Designing an antibody against a DUF2922 family protein

The starting design is an antibody Fv whose heavy chain (HC) and light chain (LC) both rest on the target, a DUF2922 family protein.

Target: MEKKTLQMVFTTQGGSTMTISVNDPKSNLTDNEVKSAMEELITLGVFTSSTGDPIAKKSAQIITQTTQELSLA

Starting design: VH: EVQLVESGGGLVQPGGSLRLSCAASGFTFSYYGMNWVRQAPGKGLEWVSYISSSGSTIYYADSVKGRFTISRDNAKNSLYLQMNSLRAEDTAVYYCARLRGLVLSDPDDSYENYWGQGTLVTVSS VL: DIVMTQSPLSLPVTPGEPASISCRSSQSPVTLLGINLLDWYLQKPGQSPQLLIYLADNRLSGVPDRFSGSGSGTDFTLKISRVEAEDVGVYYCMQFRSGYTFGQGTRLEIK

Computed backbone of the complex, before any changes:
Amino acid sequence: MEKKTLQMVFTTQGGSTMTISVNDPKSNLTDNEVKSAMEELITLGVFTSSTGDPIAKKSAQIITQTTQELSLA
Amino acid sequence: EVQLVESGGGLVQPGGSLRLSCAASGFTFSYYGMNWVRQAPGKGLEWVSYISSSGSTIYYADSVKGRFTISRDNAKNSLYLQMNSLRAEDTAVYYCARLRGLVLSDPDDSYENYWGQGTLVTVSS
Amino acid sequence: DIVMTQSPLSLPVTPGEPASISCRSSQSPVTLLGINLLDWYLQKPGQSPQLLIYLADNRLSGVPDRFSGSGSGTDFTLKISRVEAEDVGVYYCMQFRSGYTFGQGTRLEIK
Repeated sequence: MEKKTLQMVFTTQGGSTMTISVNDPKSNLTDNEVKSAMEELITLGVFTSSTGDPIAKKSAQIITQTTQELSLA
Repeated sequence: EVQLVESGGGLVQPGGSLRLSCAASGFTFSYYGMNWVRQAPGKGLEWVSYISSSGSTIYYADSVKGRFTISRDNAKNSLYLQMNSLRAEDTAVYYCARLRGLVLSDPDDSYENYWGQGTLVTVSS
Repeated sequence: DIVMTQSPLSLPVTPGEPASISCRSSQSPVTLLGINLLDWYLQKPGQSPQLLIYLADNRLSGVPDRFSGSGSGTDFTLKISRVEAEDVGVYYCMQFRSGYTFGQGTRLEIK
């Protein structure tokens, strides 16, 4: 089975990082859509971490995980 | 241990004013957005206001806009609600709440939320 | 304000049977990339509200796996696969995309 996760990494007001993830992102996701979504998440002001709010975009990546079940019979 | 302690509730006449305070401890207050939520006797929860960790983002429920002002003092670990032009329908227990923390990179900063015990505001003639 | 409408408002359930609570928003509480800014709370009799499900479908640590959340767009659902006596209370959905708004609450009772 294949599973995709978008990870959006932000710098925080306390000088560390935080990650906000989206499962099963759409297949034709563009860099500009990700940038706009990260800017939206900063502007909303409702997200935070143990080191404060997200204040800037740092990085983003799509992680694909594939699981193959093995037969034990 | 996270603690939120509300104070400043009481009996006030319609048109009057009250200032609620919330003393926070057990967490880095300046890193969290905070909320006021109220519950009228025998009724459901009604969100009142939100202020972000820095104070740069503020939201109000339509029912209180223009009458209530949320503020915070991060140096004193304190959250405030100034309530002006009070009406009978503002009668409720008012809770100070930290409704969210969101961190994927630090699983110990869970989505836990915390509520104070509430302070009763009664608006009656 | 985004209005959250719950149904049913009263939910009598026989112990061991499933329960389902619906929440509909007047505007979508979903971000540009599909993060559902919607939480579910339980207020047990005499207690402060407690979070059960965050971001529509994520069960908080320590919440029994009989609770599950689902939904997208404007329609969201909380399900309890087998209701237990300890599940009694008032269940609220809450959006936080634009301000914060609770639904009216669904009172779950054992019949």

Every structure and change in binding here is computed, and none has been checked by experiment. Numbering runs sequentially along each chain. Antibody residues are marked HC or LC, and all others belong to the target.

The heavy chain meets Gln13 and the target loop from Gly45 to Asp53. The light chain lies along the helix carrying Ala37, Glu40 and Leu44, and covers hydrophobic Val46 and Phe47. Each trial alters the working design, meaning the best so far.

Trial 1. What is the expected effect of isoleucine in place of HC Tyr31, aspartate in place of HC Ser53 and threonine in place of LC Leu32?

Prediction: Binding diminishes, so the starting design stays. HC Ile31 lacks the tyrosine's contacts with Gly14, Thr48 and Ser50. HC Asp53 gives up hydrogen bonds to Gln13 and target Asp53 and brings two negative charges together, while LC Thr32 only grazes the helix. Any of these could contribute.

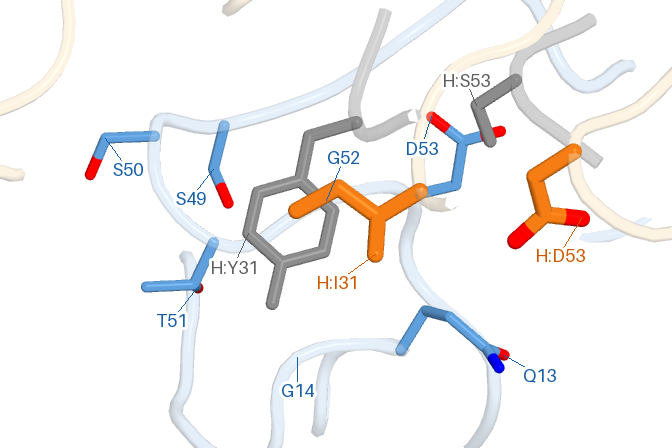
Isoleucine in place of HC Tyr31 and aspartate in place of HC Ser53, with old side chains gray, new ones orange and target residues, including Gln13 and Asp53, blue. These views use one predicted model apiece and draw its polar contacts as dashes; the text counts only contacts that most of the models share.

Trial 2. How does a variant with aspartate in place of HC Ser53, glycine in place of HC Val103 and proline in place of LC Arg97 stack up against the working design?

Prediction: Far behind it. The variant cannot be placed reliably on the target, so its contacts are unknown. Proline, however, cannot supply the arginine's salt bridge to Glu40.

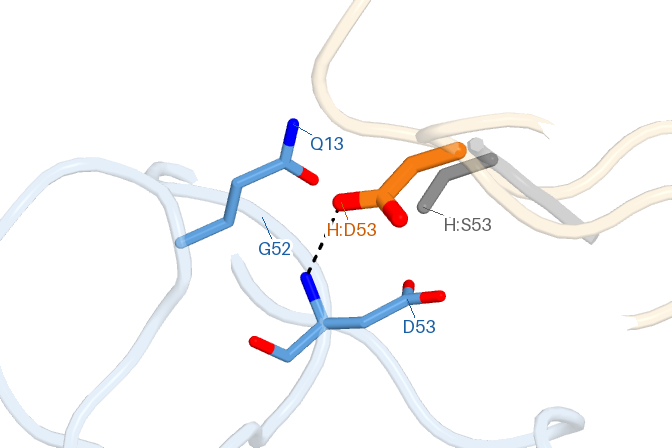
Aspartate in place of HC Ser53, with target Gln13, Gly52 and Asp53.

Trial 3. How does arginine in place of HC Gly33 affect recognition of the target?

Prediction: Recognition improves, and the substitution is kept. The glycine has no lasting contact, whereas arginine hydrogen-bonds to the backbone of Leu44 and Gly45. Its long, positive side chain probably suits the carbonyl oxygens at the end of the helix, outweighing hydrogen bonds lost by HC Tyr50 and HC Ser53.

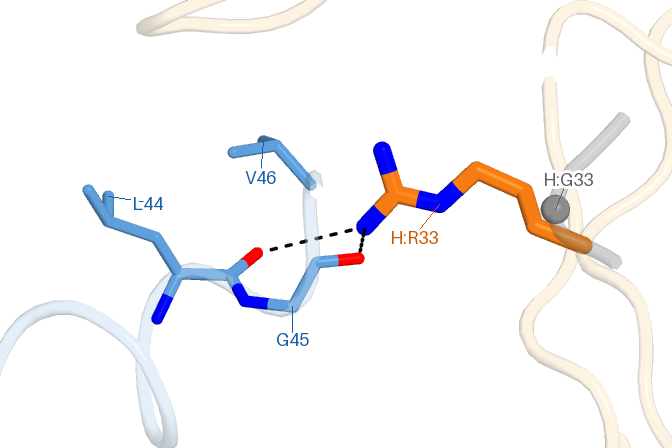
Arginine in place of HC Gly33, with target Leu44, Gly45 and Val46.

Trial 4. Does the antibody gain or lose affinity with phenylalanine in place of HC Arg100 and valine in place of LC Ile35?

Prediction: It loses affinity. The arginine rests against Thr48, but the phenylalanine merely brushes Val46. The shorter valine trades Val22 and Leu41 for Ile20 and Phe47. Either change in packing may be responsible.

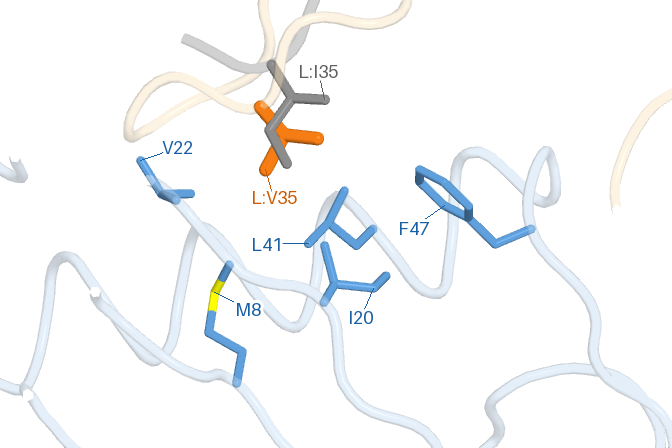
Valine in place of LC Ile35, with target Ile20, Val22, Leu41 and Phe47.

Trial 5. Is complex formation favoured or disfavoured by methionine in place of HC Gly101, leucine in place of HC Ser105 and valine in place of LC Ile35?

Prediction: Strongly disfavoured. Methionine settles against Phe47, but leucine loses the serine's faint contact around Met18, and valine only skims the hydrophobic patch where isoleucine meets Val22 and Leu41. Added greasy bulk apparently does not compensate.

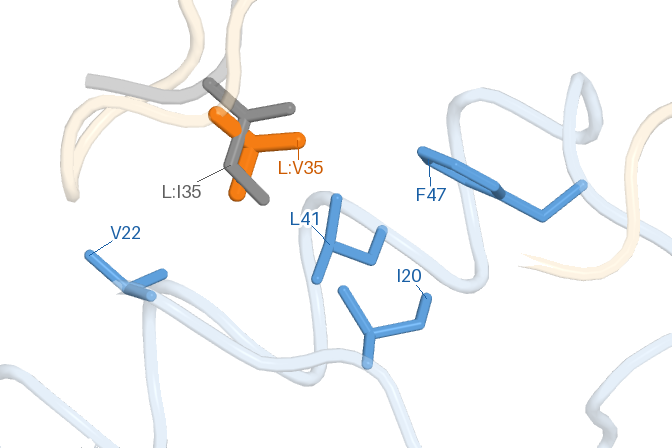
Valine in place of LC Ile35, with target Ile20, Val22, Leu41 and Phe47.

Trial 6. What should we expect from tyrosine in place of HC Arg33, tyrosine in place of HC Leu102 and glutamate in place of HC Asp109?

Prediction: Weaker binding. HC Tyr33 lacks the arginine's hydrogen bonds to Leu44 and Gly45, a plausible cause. HC Tyr102 leans on Ser49 instead of lightly touching Phe47 and Thr48, and HC Glu109 finds no stable partner.

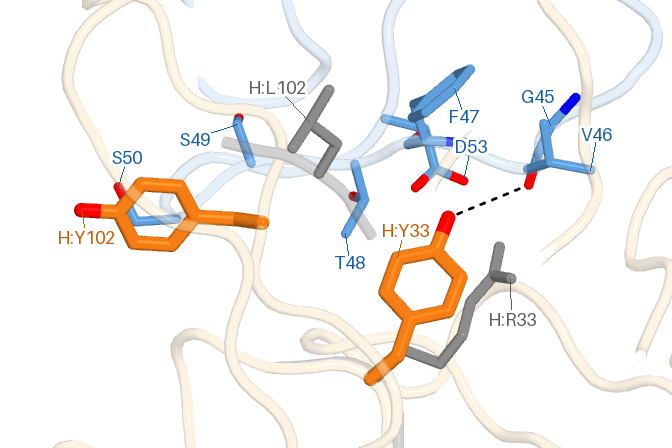
Tyrosines in place of HC Arg33 and HC Leu102, with target Gly45 to Ser50 and Asp53, and the old antibody laid onto the new pose.

Trial 7. Where does a variant with asparagine in place of HC Arg100 and leucine in place of LC Arg97 stand against the working design?

Prediction: Ahead of it, and both substitutions carry forward. LC Leu97 exchanges the Glu40 salt bridge for hydrophobic contact with Leu44. HC Asn100 sits more lightly on Thr48 than arginine does, HC Leu102 gains a backbone hydrogen bond to Thr48, and HC Ser53 regains its bond to Asp53. Smaller side chains may let the loops settle, though neither substitution can be credited alone.

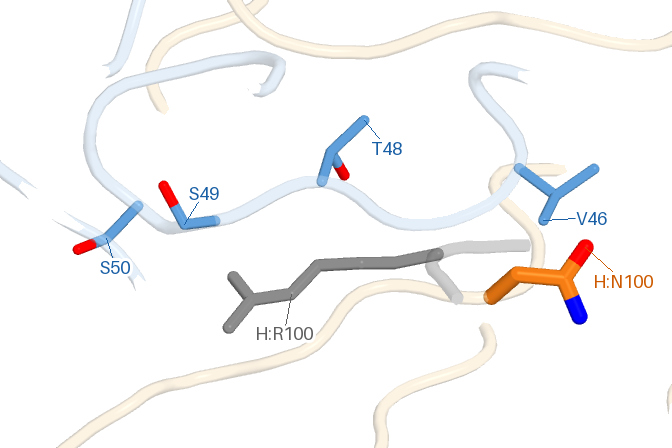
Asparagine in place of HC Arg100, with target Val46, Thr48, Ser49 and Ser50.

Trial 8. What happens to recognition with asparagine in place of HC Ser52 and isoleucine in place of HC Leu104?

Prediction: Recognition suffers. Isoleucine loses most of the leucine's packing against Met18 and Thr19. HC position 52 has no firm contact either way, but nearby hydrogen bonds to Gln13, Leu44 and Asp53 disappear, even as HC Arg33 gains a salt bridge.

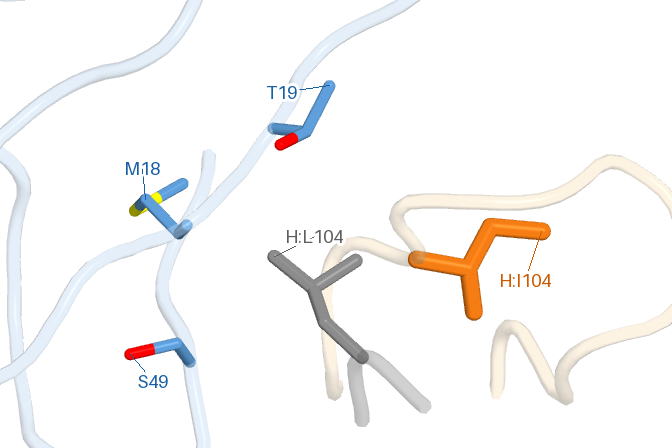
Isoleucine in place of HC Leu104, with target Met18, Thr19 and Ser49.

Trial 9. Is affinity gained or lost with serine in place of HC Pro107, glycine in place of HC Asp108 and leucine in place of LC Ile35?

Prediction: Affinity falls. Neither heavy-chain position engages the target before or after, and LC Leu35 keeps the contact with Val22. HC Arg33 loses its bond to Leu44. A floppier heavy-chain loop could matter, but the contacts explain little.

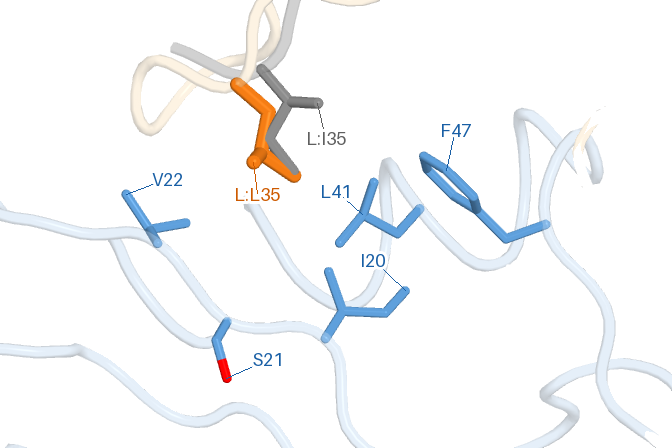
Leucine in place of LC Ile35, with target Ile20, Val22, Leu41 and Phe47.

Trial 10. Do isoleucine in place of HC Leu104, leucine in place of LC Ile35 and valine in place of LC Leu37 favour or disfavour the complex?

Prediction: They disfavour it. HC Ile104 keeps Met18 but loses Thr19, LC Leu35 moves from Val22 to Phe47, and LC Val37 leaves Phe47 and scarcely reaches Val46. Similar chemistry in a different shape seems to fit this pose less snugly.

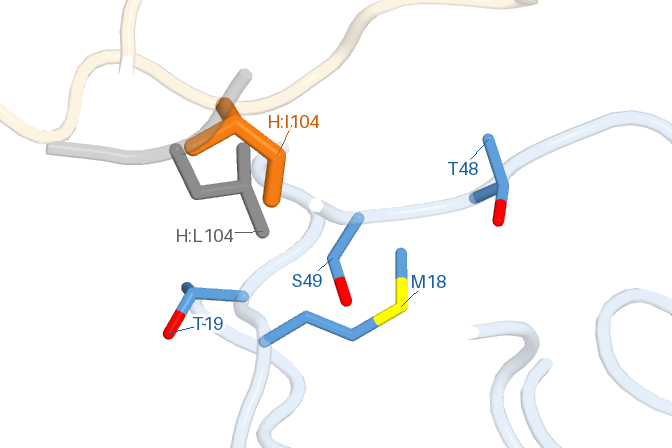
Isoleucine in place of HC Leu104, with target Met18, Thr19, Thr48 and Ser49.

Trial 11. What effect is expected from glycine in place of HC Arg33 and arginine in place of HC Asn100?

Prediction: Binding diminishes sharply. Both positions revert to their starting residues. Glycine forfeits the hydrogen bonds to Leu44 and Gly45, while HC Arg100, like the asparagine, makes only glancing contact. This agrees with trial 3 on the value of HC Arg33, though both reversions may count.

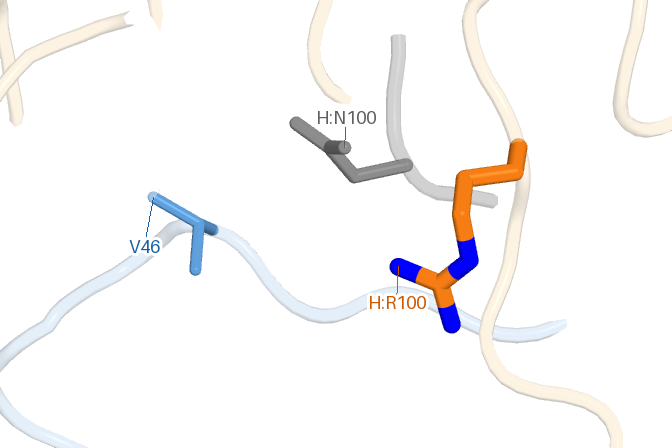
Arginine in place of HC Asn100, with target Val46.

Trial 12. How does a variant with asparagine in place of HC Ser52 compare with the working design?

Prediction: Far behind it. Neither residue holds the target, so the effect is probably indirect. As in trial 8, hydrogen bonds vanish between HC Ser30 and Gln13, HC Arg33 and Leu44, and HC Ser53 and Asp53. The larger side chain may displace its neighbours, and new bonds from HC Tyr32 and HC Arg33 apparently cannot make up for it.

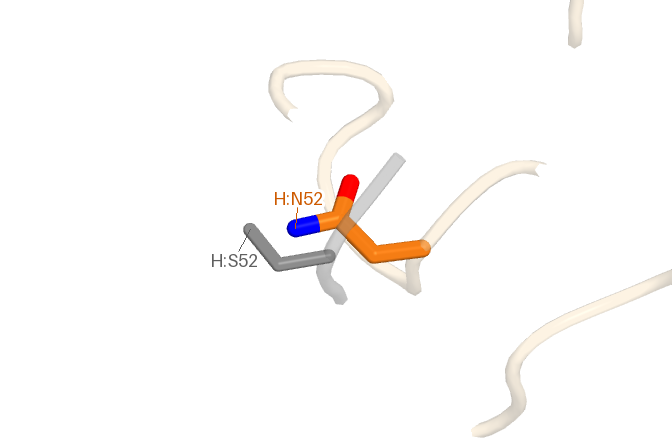
Asparagine in place of HC Ser52, with no target residue near enough to draw.

Trial 13. How well is the target recognised with isoleucine in place of HC Leu104, valine in place of LC Leu37 and leucine in place of LC Gly99?

Prediction: Recognition improves, and all three are kept. The antibody shifts on the target. HC Ile104 leaves Met18 and Thr19 for hydrophobic Ile20 and Phe47, and pairs its backbone with Thr48. HC Tyr31 gains a backbone bond to Asp53, and HC Arg33 releases Leu44 and reaches Ile42. LC Val37 trades Phe47 for a light touch on Val46, while LC Leu99, like the glycine, has no lasting contact.

The first two substitutions also appear in trial 10, so the benefit seems to depend on the combination and its new pose.

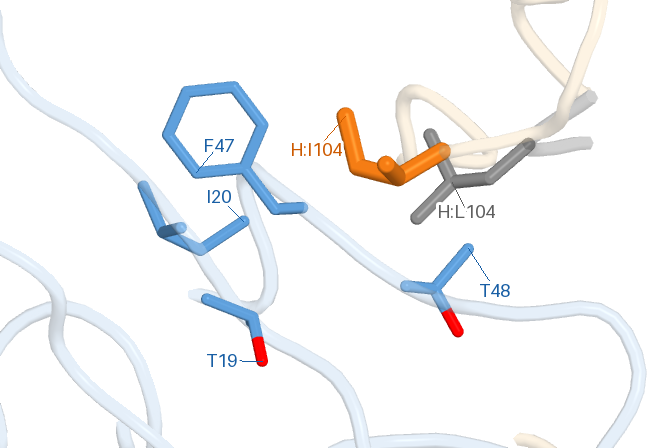
Isoleucine in place of HC Leu104, with target Thr19, Ile20, Phe47 and Thr48, and the old antibody laid onto the new pose.

Trial 14. Does glycine in place of HC Ser30 raise or lower affinity?

Prediction: Neither; affinity is about the same, and serine stays. Both residues only graze Gln13, suggesting that the hydroxyl adds little.

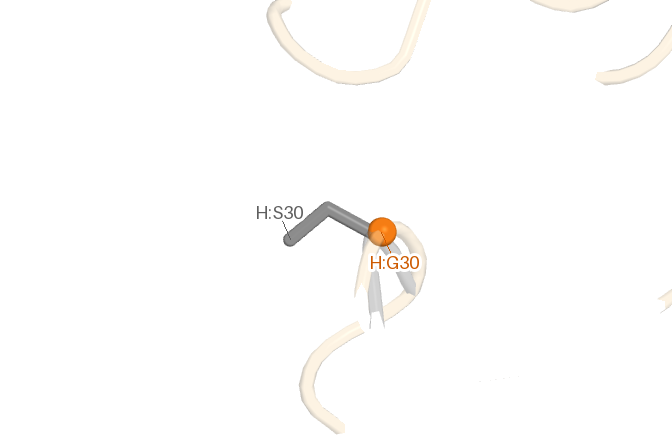
Glycine in place of HC Ser30, with no target residue near enough to draw.

Trial 15. Is complex formation favoured or disfavoured by threonine in place of HC Ser110?

Prediction: Neither; it is essentially unaffected, and serine stays. Neither residue engages the target, so the extra methyl group presumably has nothing to act on.

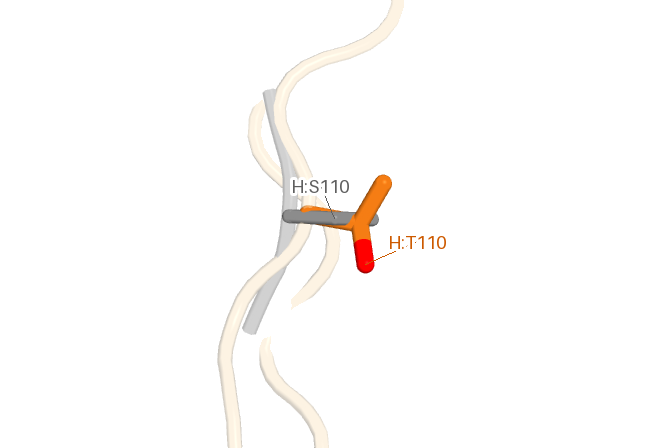
Threonine in place of HC Ser110, with no target residue near enough to draw.

Trial 16. What is the expected effect of phenylalanine in place of HC Leu102?

Prediction: Binding diminishes. Both residues lie against Phe47 and form backbone hydrogen bonds with Val46 and Thr48, so the contacts do not explain the loss. The rigid ring may simply fit less comfortably.

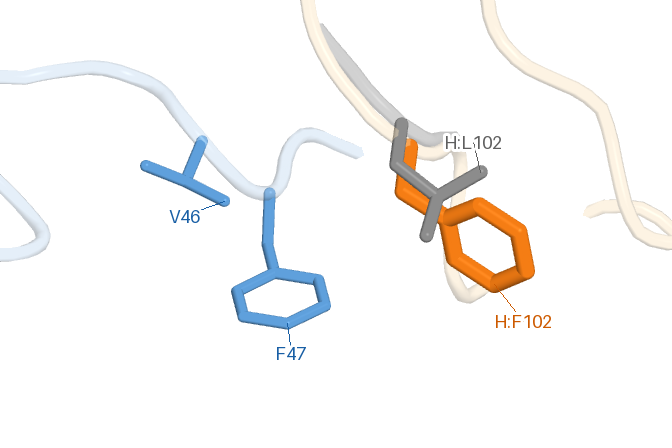
Phenylalanine in place of HC Leu102, with target Val46 and Phe47.

Trial 17. How does a variant with isoleucine in place of HC Arg33 and phenylalanine in place of HC Ser53 stack up against the working design?

Prediction: Far behind it. Isoleucine retains a backbone bond to target Asp53 but loses the salt bridge to it and the hydrogen bonds to Ile42 and Thr43. Phenylalanine rests on Gln13 and Ile55 without the serine's hydrogen bond. Hydrophobic contact seems a poor exchange at this polar site.

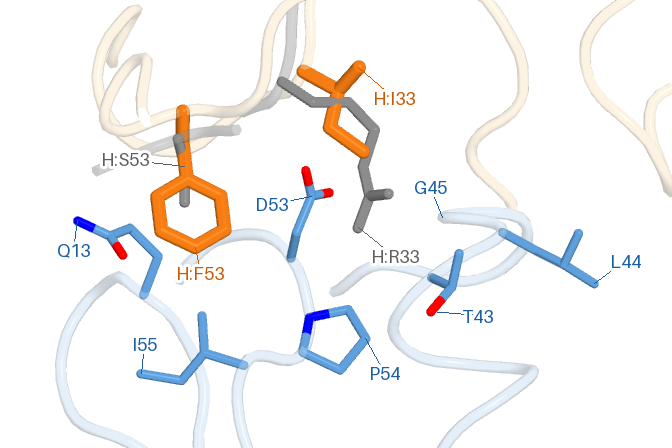
Isoleucine in place of HC Arg33 and phenylalanine in place of HC Ser53, with target Gln13, Thr43, Asp53 and Ile55.

The best design overall comes from trial 13 and carries HC Arg33, HC Asn100, HC Ile104, LC Val37, LC Leu97 and LC Leu99. It is predicted to bind far better than the start, with a confidently modelled interface.

Final design: VH: EVQLVESGGGLVQPGGSLRLSCAASGFTFSYYRMNWVRQAPGKGLEWVSYISSSGSTIYYADSVKGRFTISRDNAKNSLYLQMNSLRAEDTAVYYCARLNGLVISDPDDSYENYWGQGTLVTVSS VL: DIVMTQSPLSLPVTPGEPASISCRSSQSPVTLLGINVLDWYLQKPGQSPQLLIYLADNRLSGVPDRFSGSGSGTDFTLKISRVEAEDVGVYYCMQFLSLYTFGQGTRLEIK

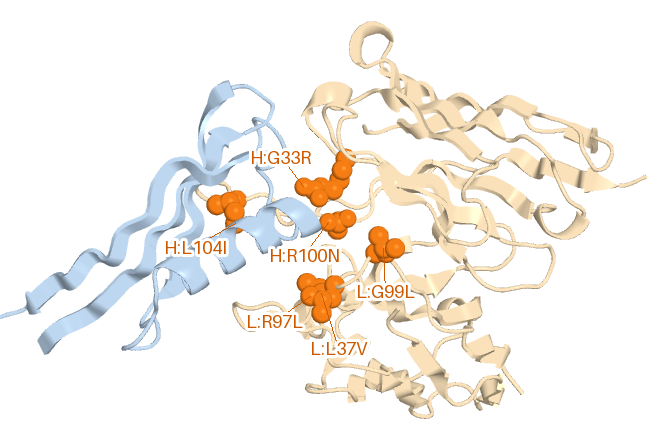
The final complex, with the target pale blue, the antibody pale orange and side chains that differ from the start as orange spheres.

The predictions favour a binder that grips the target's exposed backbone from Ile42 to Asp53. HC position 33 suits a long, positive hydrogen-bond donor: arginine links the helix end to Asp53 and is the only improvement seen in isolation. HC Asn100 bonds to the backbone of Leu44 and Gly45. Aliphatic HC Leu102 and HC Ile104 pair their backbones with the loop while covering Phe47, though the isoleucine is favoured only in combination.

Around this core, the models favour aromatic HC Tyr31 over Ser50 to Gly52, small polar HC Ser53 beside Gln13, and hydrophobic LC Leu32, LC Leu33 and LC Ile35 against the helix, Val46 and Phe47. They disfavour asparagine at HC position 52 and aromatic rings at HC position 102. On the less direct evidence of combined substitutions, they also argue against removing HC Arg33, replacing LC Ile35 or placing a negative charge beside target Asp53.